The chemical problem at this site was to cover a hydrophobic patch on neighboring helices while accommodating the acidic and basic side chains around it. The target was a DUF967 domain protein from Agaricineae, possibly one domain of the full protein, and the binder was an antibody Fv. None of these binders was made or assayed, so all structures and binding effects are predictions.

Target sequence: MSAFPPIEVLAKEPQTLVFQSFTADSAWILGGILRQLSLEHPQPVAIRITHANGQVLFSTYTRPGTNPDSESWIARKTASVFRWGTSTLHLGQKLREKGHKGDRLSETMVIDDSKYACHGGGFPIKVQGVEGVVAVAVISGLAQTEDHAIVVEGIKKYLREVEKREI

Starting Fv: VH: QVQLQQSGAELMKPGASVKISCKATGYPFKFSITEWVKQRPGHGLEWIGEINHLKDKTHYNEKFKGKATFTADKSSNTAYMQLSSLTSEDSAVYYCARTDLTTVPGMGYWGQGTSVTVSS VL: DIKMTQSPSSMYASLGERVTITCKASQDVYKDLNWFQQKPGKSPKTLIYRASRLKDGVPSRFSGSGSGQDYSLTISSLEYEDMGIYYCLQYYTLPWTFGSGTKLEIK

Predicted complex (target, then binder):
Amino acid sequence: MSAFPPIEVLAKEPQTLVFQSFTADSAWILGGILRQLSLEHPQPVAIRITHANGQVLFSTYTRPGTNPDSESWIARKTASVFRWGTSTLHLGQKLREKGHKGDRLSETMVIDDSKYACHGGGFPIKVQGVEGVVAVAVISGLAQTEDHAIVVEGIKKYLREVEKREI
Amino acid sequence: QVQLQQSGAELMKPGASVKISCKATGYPFKFSITEWVKQRPGHGLEWIGEINHLKDKTHYNEKFKGKATFTADKSSNTAYMQLSSLTSEDSAVYYCARTDLTTVPGMGYWGQGTSVTVSS
Amino acid sequence: DIKMTQSPSSMYASLGERVTITCKASQDVYKDLNWFQQKPGKSPKTLIYRASRLKDGVPSRFSGSGSGQDYSLTISSLEYEDMGIYYCLQYYTLPWTFGSGTKLEIK
Repeated sequence: MSAFPPIEVLAKEPQTLVFQSFTADSAWILGGILRQLSLEHPQPVAIRITHANGQVLFSTYTRPGTNPDSESWIARKTASVFRWGTSTLHLGQKLREKGHKGDRLSETMVIDDSKYACHGGGFPIKVQGVEGVVAVAVISGLAQTEDHAIVVEGIKKYLREVEKREI
Repeated sequence: QVQLQQSGAELMKPGASVKISCKATGYPFKFSITEWVKQRPGHGLEWIGEINHLKDKTHYNEKFKGKATFTADKSSNTAYMQLSSLTSEDSAVYYCARTDLTTVPGMGYWGQGTSVTVSS
Repeated sequence: DIKMTQSPSSMYASLGERVTITCKASQDVYKDLNWFQQKPGKSPKTLIYRASRLKDGVPSRFSGSGSGQDYSLTISSLEYEDMGIYYCLQYYTLPWTFGSGTKLEIK
């Protein structure tokens, strides 16, 4: 079981991992990177990149053996990132730092838990000079710390190689 | 499948410039990265730098800044490396290689090499 | 810059022998390490990527392993066609850096 990252690391990731631009071509490359990283795991992994206007820019399952619960997890993680502008693992860690289990946002809020998640794997795509979350990348199917690690590593690889950022 | 065809051998005088081409056949050029590599006897393989074709962004190894310049022509799926102010130290075989972040990263496919000989 | 220390620099081995070549990185490269084979007069050929992933078309006698700073290429049963020079490459951080090579000869 991987330890949870420190909350200060999670808080900084969306502020540091900011894109210069993000297009459909960007989503294709990022989605492909995420797929390659996910294929190092034997379990099936759901991958989705959703634009703020609701368009699905990339979607795949890495292996057979998924079920429709994957779509519910994707939808809930996506909704949480658009609403709070940070990673879903960060949301869960904020609950744990306050002494809660970190499994449901209703632990501290009046909220519909069927619509939102605070399990790792959702991450905001932010673009320099653009207010708000432009898109959300979701990994779902592994332990939540592994789902989060894949999405962060994939974004870092994209920023290093496509945008030539020193990250 | 993916093939990288480089231009032919070059015999050059000191102080001249040479431009090496690397034509990719296969899909999709704009989603790939072209790496350039130098090989001299006794020096192994040296990474010169790269150009990603999505954003036309370059990165040069500090050792080759001012020596090498990368360009590309997307309409012909061809990458270029120009070597300037040639000296005998530039005599080597030069390779292009393809990096694809979504399939085989870190130089998954290689060109056949271009020999550059700088006469003294 | 990440220094890649490859060993041995050369070796002789017999047909059918198990061969292991190592690369040590001066810092963690997070499995962003490839292995290449270069036969005399030919361009390099990619064998292994992401430390352990066998490229399509490469014989299954080749395998890669390792993590962190320490990586290995193994040939389970040496064949004549495996003679050549083997290089590792880290591509975790720029500039990308190769190992110095291992010349493999059959006695």

Numbering ran sequentially along each chain, without an antibody numbering scheme. Each step was compared with the parent, meaning the best design up to that point.

Step 1 combined heavy-chain N52I and T103S with light-chain Y92R, and predicted affinity was higher. Heavy-chain Asn52 had hydrogen-bonded to the backbone of target Glu161 and touched Val162, whereas Ile52 lay against target Lys164. Light-chain Arg92 lost the tyrosine's hydrogen bond to target Arg160 but stayed against it, forming a salt bridge with target Glu153 that may have offset the like charge. Heavy-chain residue 103 only grazed target Gln36 in either form. No substitution could be credited alone, and all three were carried forward.

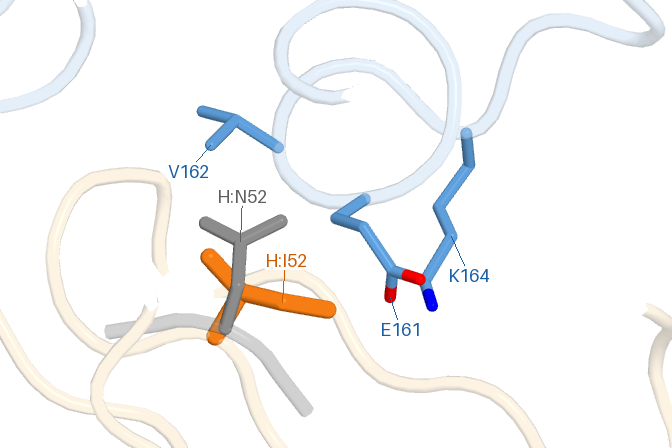
Heavy-chain N52I is shown with the old side chain in gray, the new one in orange, and target Glu161, Val162 and Lys164 in blue. Only one of the repeated predictions is pictured each time, with dashes for its possible hydrogen bonds; the text counts only contacts that most of the models share.

Step 2, heavy-chain I52L, left predicted affinity about the same. Leucine rested on target Val162 instead of Lys164, while heavy-chain Lys55 and Lys57 lost hydrogen bonds to the target. Either aliphatic isomer apparently found a surface to cover, and Ile52 stayed.

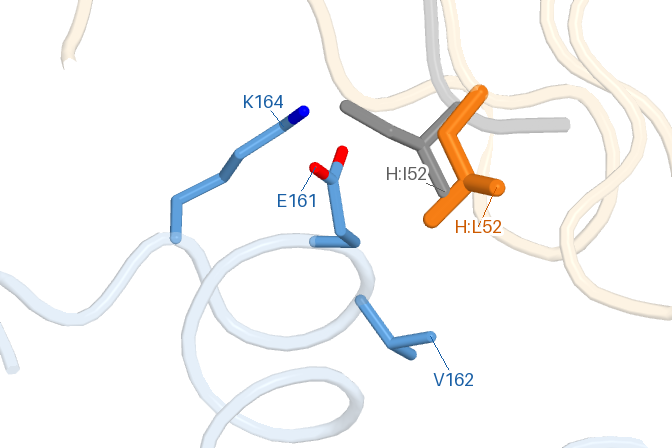
Heavy-chain I52L is shown beside target Glu161, Val162 and Lys164.

Step 3 paired heavy-chain L54D with light-chain Y91F, and the predicted effect was negative. Leu54, in CDR-H2, had covered target Asp25 and Ile29. Aspartate still reached Ile29 but put a negative charge beside Asp25. Light-chain residue 91 remained marginal to target Glu161, so carboxylate repulsion seemed the likelier cause, though it was not isolated. Neither substitution was kept.

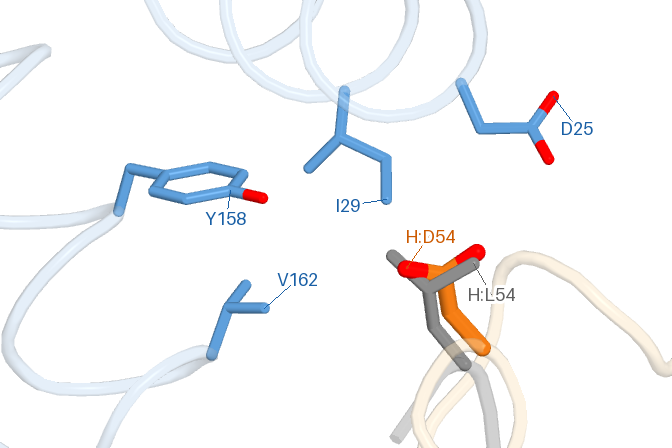
Heavy-chain L54D is shown with target Asp25, Ile29, Tyr158 and Val162.

In step 4, light-chain Y91H and R92E were expected to reduce affinity sharply. Glu92 traded the salt bridge with target Glu153 for one with Arg160 and sat near the like-charged Glu161, which light-chain residue 91 still only brushed. The Fv shifted on the target, and heavy-chain Glu50 and Ile52 lost their hold on target Lys164. The charge reversal may thus have unsettled the wider interface despite finding a local partner. The parent was retained.

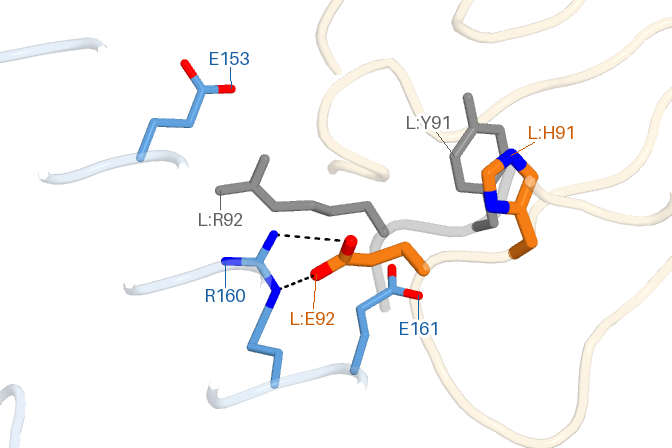
Light-chain R92E and Y91H are shown with target Glu153, Arg160 and Glu161.

Step 5 introduced heavy-chain I33K, and the predicted effect was positive. Ile33, in CDR-H1, had hardly reached target Glu161, but lysine formed a salt bridge with it. Because heavy-chain Glu50 also lay near Glu161, the new amine plausibly eased that crowding of acids, enough to outweigh its own proximity to target Lys164. Heavy-chain Leu101 meanwhile moved from target Ile33 and Glu161 onto Val162. This design became the parent.

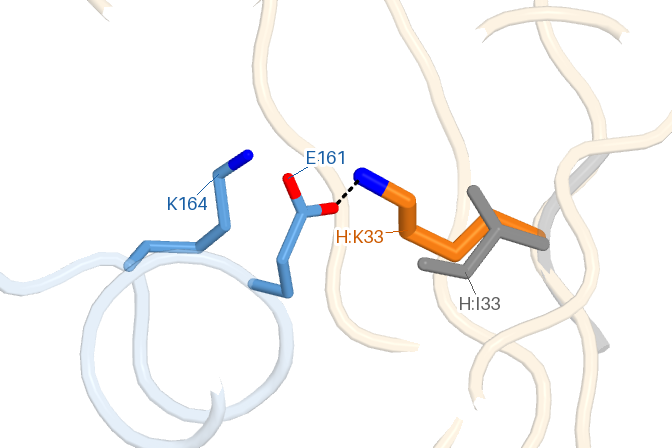
Heavy-chain I33K is shown near target Glu161 and Lys164.

With heavy-chain I52A and V104I in step 6, predicted affinity was lower. Ile52 had leaned on target Lys164, while alanine only skimmed Glu161, Val162 and Lys164. Heavy-chain residue 104 had no lasting target contact before or after, which suggested, without proving, that the cost came from lost bulk at position 52. Both substitutions were dropped.

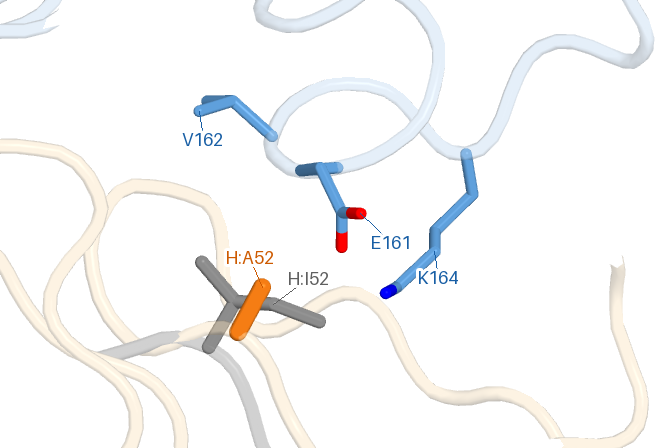
Heavy-chain I52A is shown with target Glu161, Val162 and Lys164.

Step 7 brought heavy-chain F31L and P105G, which together were expected to enhance affinity. Leu31 kept phenylalanine's contacts with target Trp28 and Ile29 but not Asp25, and Gly105 lost proline's faint contact with target Lys157. Elsewhere in CDR-H3, Thr102 gained a backbone-to-backbone hydrogen bond with target Ile33, and Val104 settled against target Gln36. Freeing the backbone from proline's ring may have let the loop seat differently. Both substitutions entered the parent.

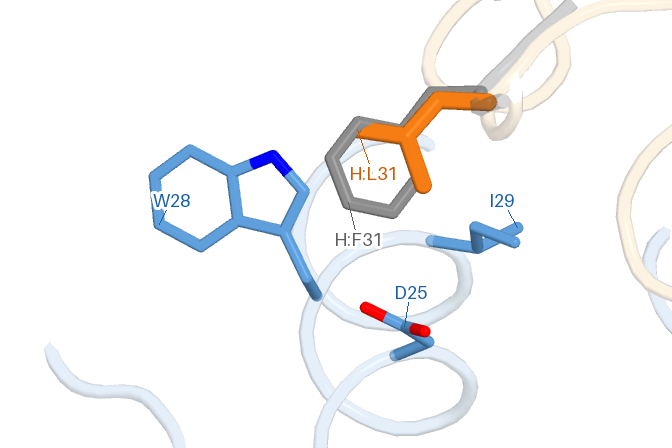
Heavy-chain F31L is shown against target Asp25, Trp28 and Ile29.

Step 8 tried heavy-chain E50D, T102H and S103A, with a strongly negative predicted effect. Asp50 preserved the salt bridge to target Lys164. His102 kept threonine's contacts with target Ile29 and Ile33 and added Gly32, while Ala103 lost only glancing contacts. These modest differences did not explain so large a drop, and the parent stood.

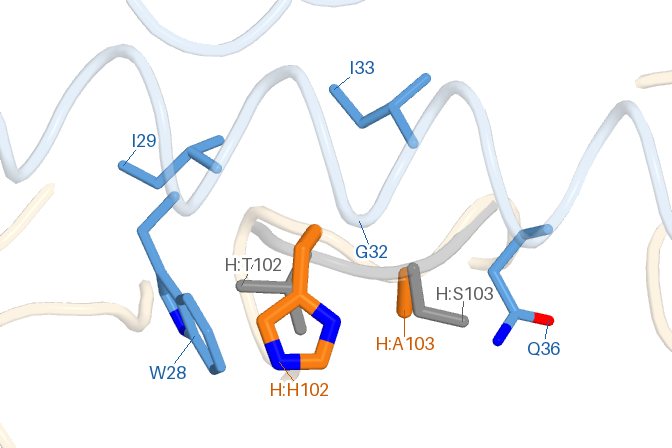
Heavy-chain T102H and S103A are shown with target Trp28, Ile29, Gly32, Ile33 and Gln36.

Heavy-chain K30R, in step 9, had an essentially neutral predicted effect. Arginine paired with target Asp25 just as lysine had, suggesting that charge mattered more than shape here. Light-chain Asp32 also gained a salt bridge to target Arg160, without evident benefit. The parent kept Lys30.

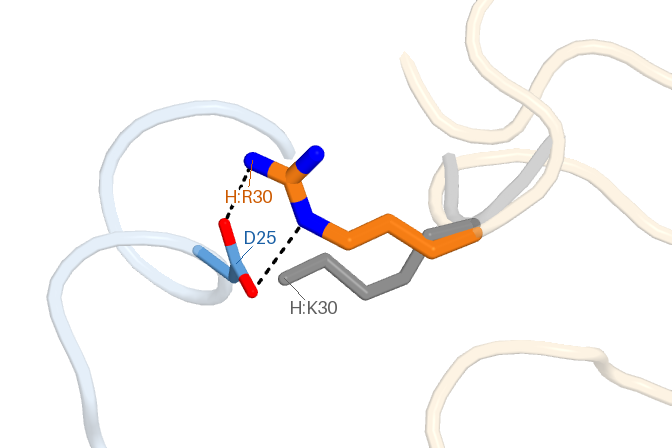
Heavy-chain K30R is shown next to target Asp25.

Step 10 made heavy-chain L101M, and predicted affinity barely changed. Methionine, another nonpolar side chain of similar volume, covered target Ile29 and Val162 as leucine had. Leu101 remained.

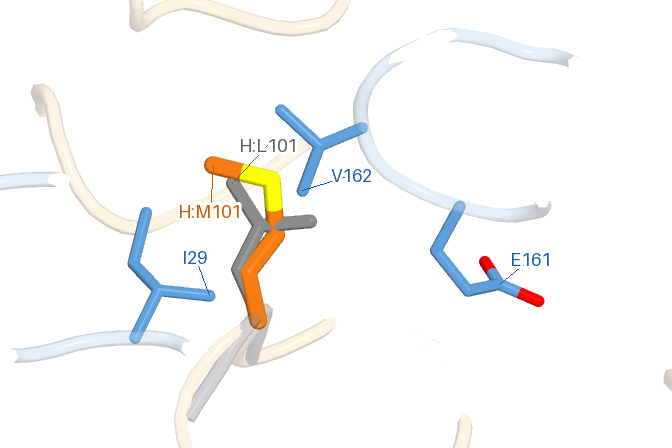
Heavy-chain L101M is shown with target Ile29, Glu161 and Val162.

Step 11 joined heavy-chain L31F and L54G to light-chain R53K, a set expected to leave affinity much as it was. Phe31 regained contact with target Asp25, while Gly54 gave up leucine's contacts with target Asp25 and Ile29. Light-chain Lys53 kept the hydrogen bond to the backbone of target Gln36, lost the one to its side chain, and formed a salt bridge with Glu40. Gains may have balanced losses, or heavy-chain Leu54 may have contributed little. The set was not adopted.

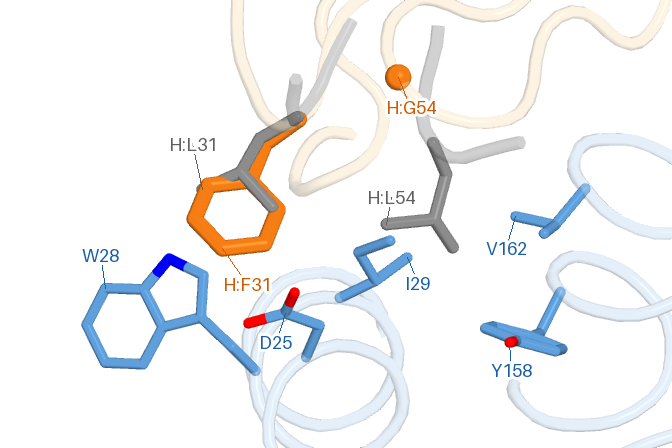
Heavy-chain L31F and L54G are shown with target Asp25, Trp28, Ile29, Tyr158 and Val162.

Step 12 was heavy-chain L31F alone, and the predicted effect was negligible. The ring added contact with target Asp25 while still covering Trp28 and Ile29. Since this reversal made so little difference, the gain in step 7 probably came mainly from P105G. Leu31 stayed in the parent.

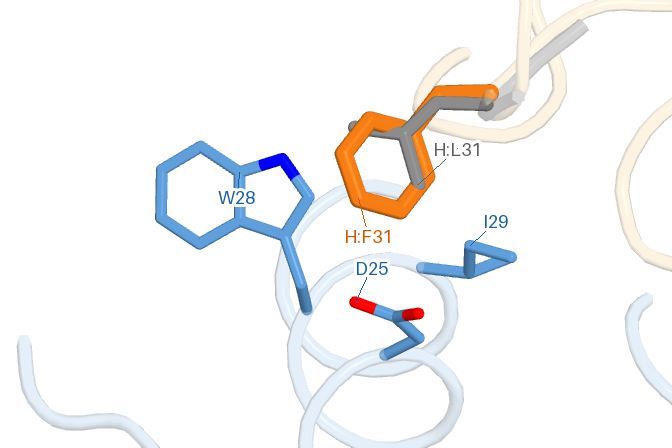
Heavy-chain L31F is shown beside target Asp25, Trp28 and Ile29.

After heavy-chain K57H and L101W in step 13, predicted affinity was much lower. Trp101 kept leucine's contacts, reached target Ile33 and hydrogen-bonded to Glu161. His57 stayed on target Glu163 and bonded to the backbone of Val162 but left Lys164, as did heavy-chain Glu50 and Ile52. Losing that cluster may have outweighed the new contacts, although the bulky indole and the shorter histidine could not be blamed separately. Both were discarded.

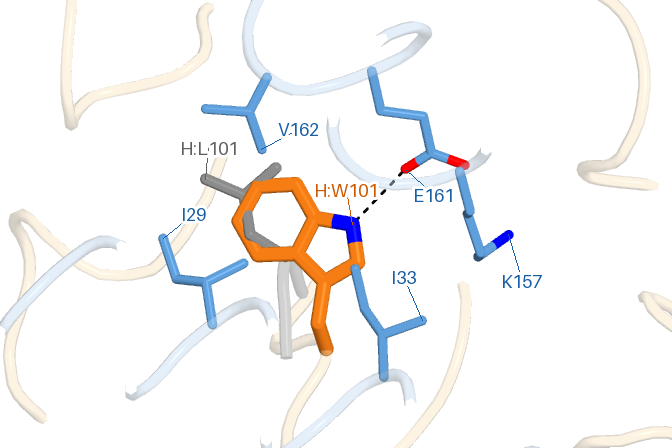
Heavy-chain L101W is shown among target Ile29, Ile33, Lys157, Glu161 and Val162.

Step 14 coupled heavy-chain K30R and V104I, leaving predicted affinity roughly unchanged. Arg30 maintained the salt bridge to target Asp25. Ile104 added target Ile33 to valine's contacts with Gln36, Leu37 and Lys157, while heavy-chain Lys57 slipped off target Glu163. The extra carbon appeared to be tolerated without benefit, and the parent was kept.

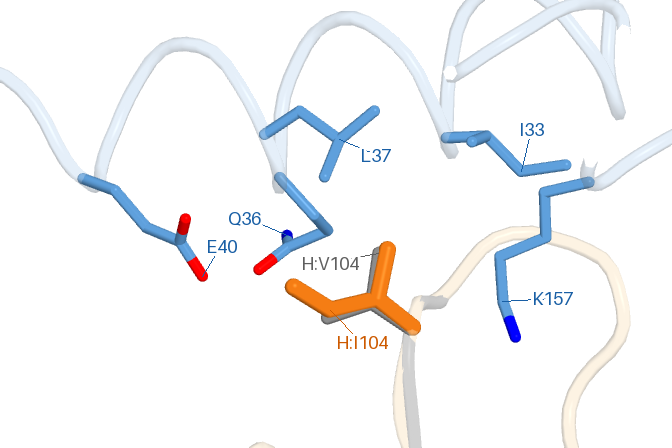
Heavy-chain V104I is shown with target Ile33, Gln36, Leu37, Glu40 and Lys157.

The best design overall came from step 7 and carried heavy-chain F31L, I33K, N52I, T103S and P105G with light-chain Y92R. Its predicted affinity was far higher than that of the starting Fv, and its interface was modelled with confidence.

Final Fv: VH: QVQLQQSGAELMKPGASVKISCKATGYPFKLSKTEWVKQRPGHGLEWIGEIIHLKDKTHYNEKFKGKATFTADKSSNTAYMQLSSLTSEDSAVYYCARTDLTSVGGMGYWGQGTSVTVSS VL: DIKMTQSPSSMYASLGERVTITCKASQDVYKDLNWFQQKPGKSPKTLIYRASRLKDGVPSRFSGSGSGQDYSLTISSLEYEDMGIYYCLQYRTLPWTFGSGTKLEIK

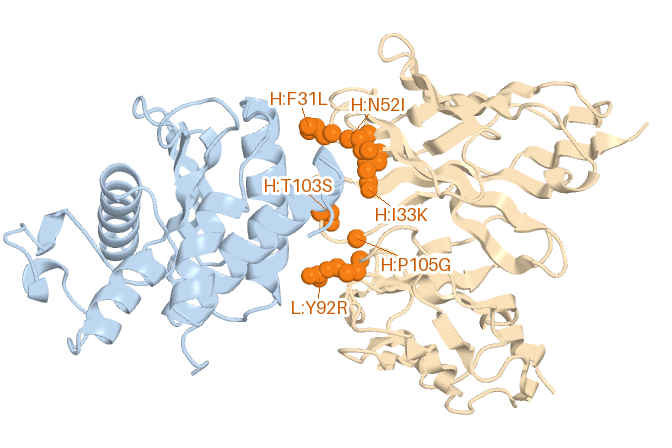
The whole final complex is shown with the target in pale blue, the binder in pale orange, and side chains that differ from the start as orange spheres.

Taken together, the predictions favored a binder that met the target's acids with basic side chains. The clearest case was heavy-chain Lys33 opposite Glu161. Lysine or arginine at heavy-chain position 30 paired with target Asp25, and light-chain Arg92 and Arg50 paired with target Glu153 and Glu40, respectively. Over the hydrophobic patch of target Trp28, Ile29 and Val162, the models accepted leucine or phenylalanine at heavy-chain position 31 and leucine or methionine at 101. They favored a CDR-H3 with glycine at 105, the Thr102 backbone bonded to target Ile33, and valine or isoleucine at 104 against target Gln36 and Leu37. Isoleucine or leucine suited heavy-chain position 52, near the salt bridge from heavy-chain Glu50 to target Lys164.

The predictions disfavored designs with an acid at heavy-chain position 54 or light-chain position 92, alanine at heavy-chain position 52, or the combinations that put tryptophan at heavy-chain position 101 or histidine at 102. Each of those came with other substitutions, so the individual warnings remained inferences. Two of the three largest predicted losses also loosened the grip on target Lys164, which argued for preserving those contacts even when a substitution offered new ones elsewhere.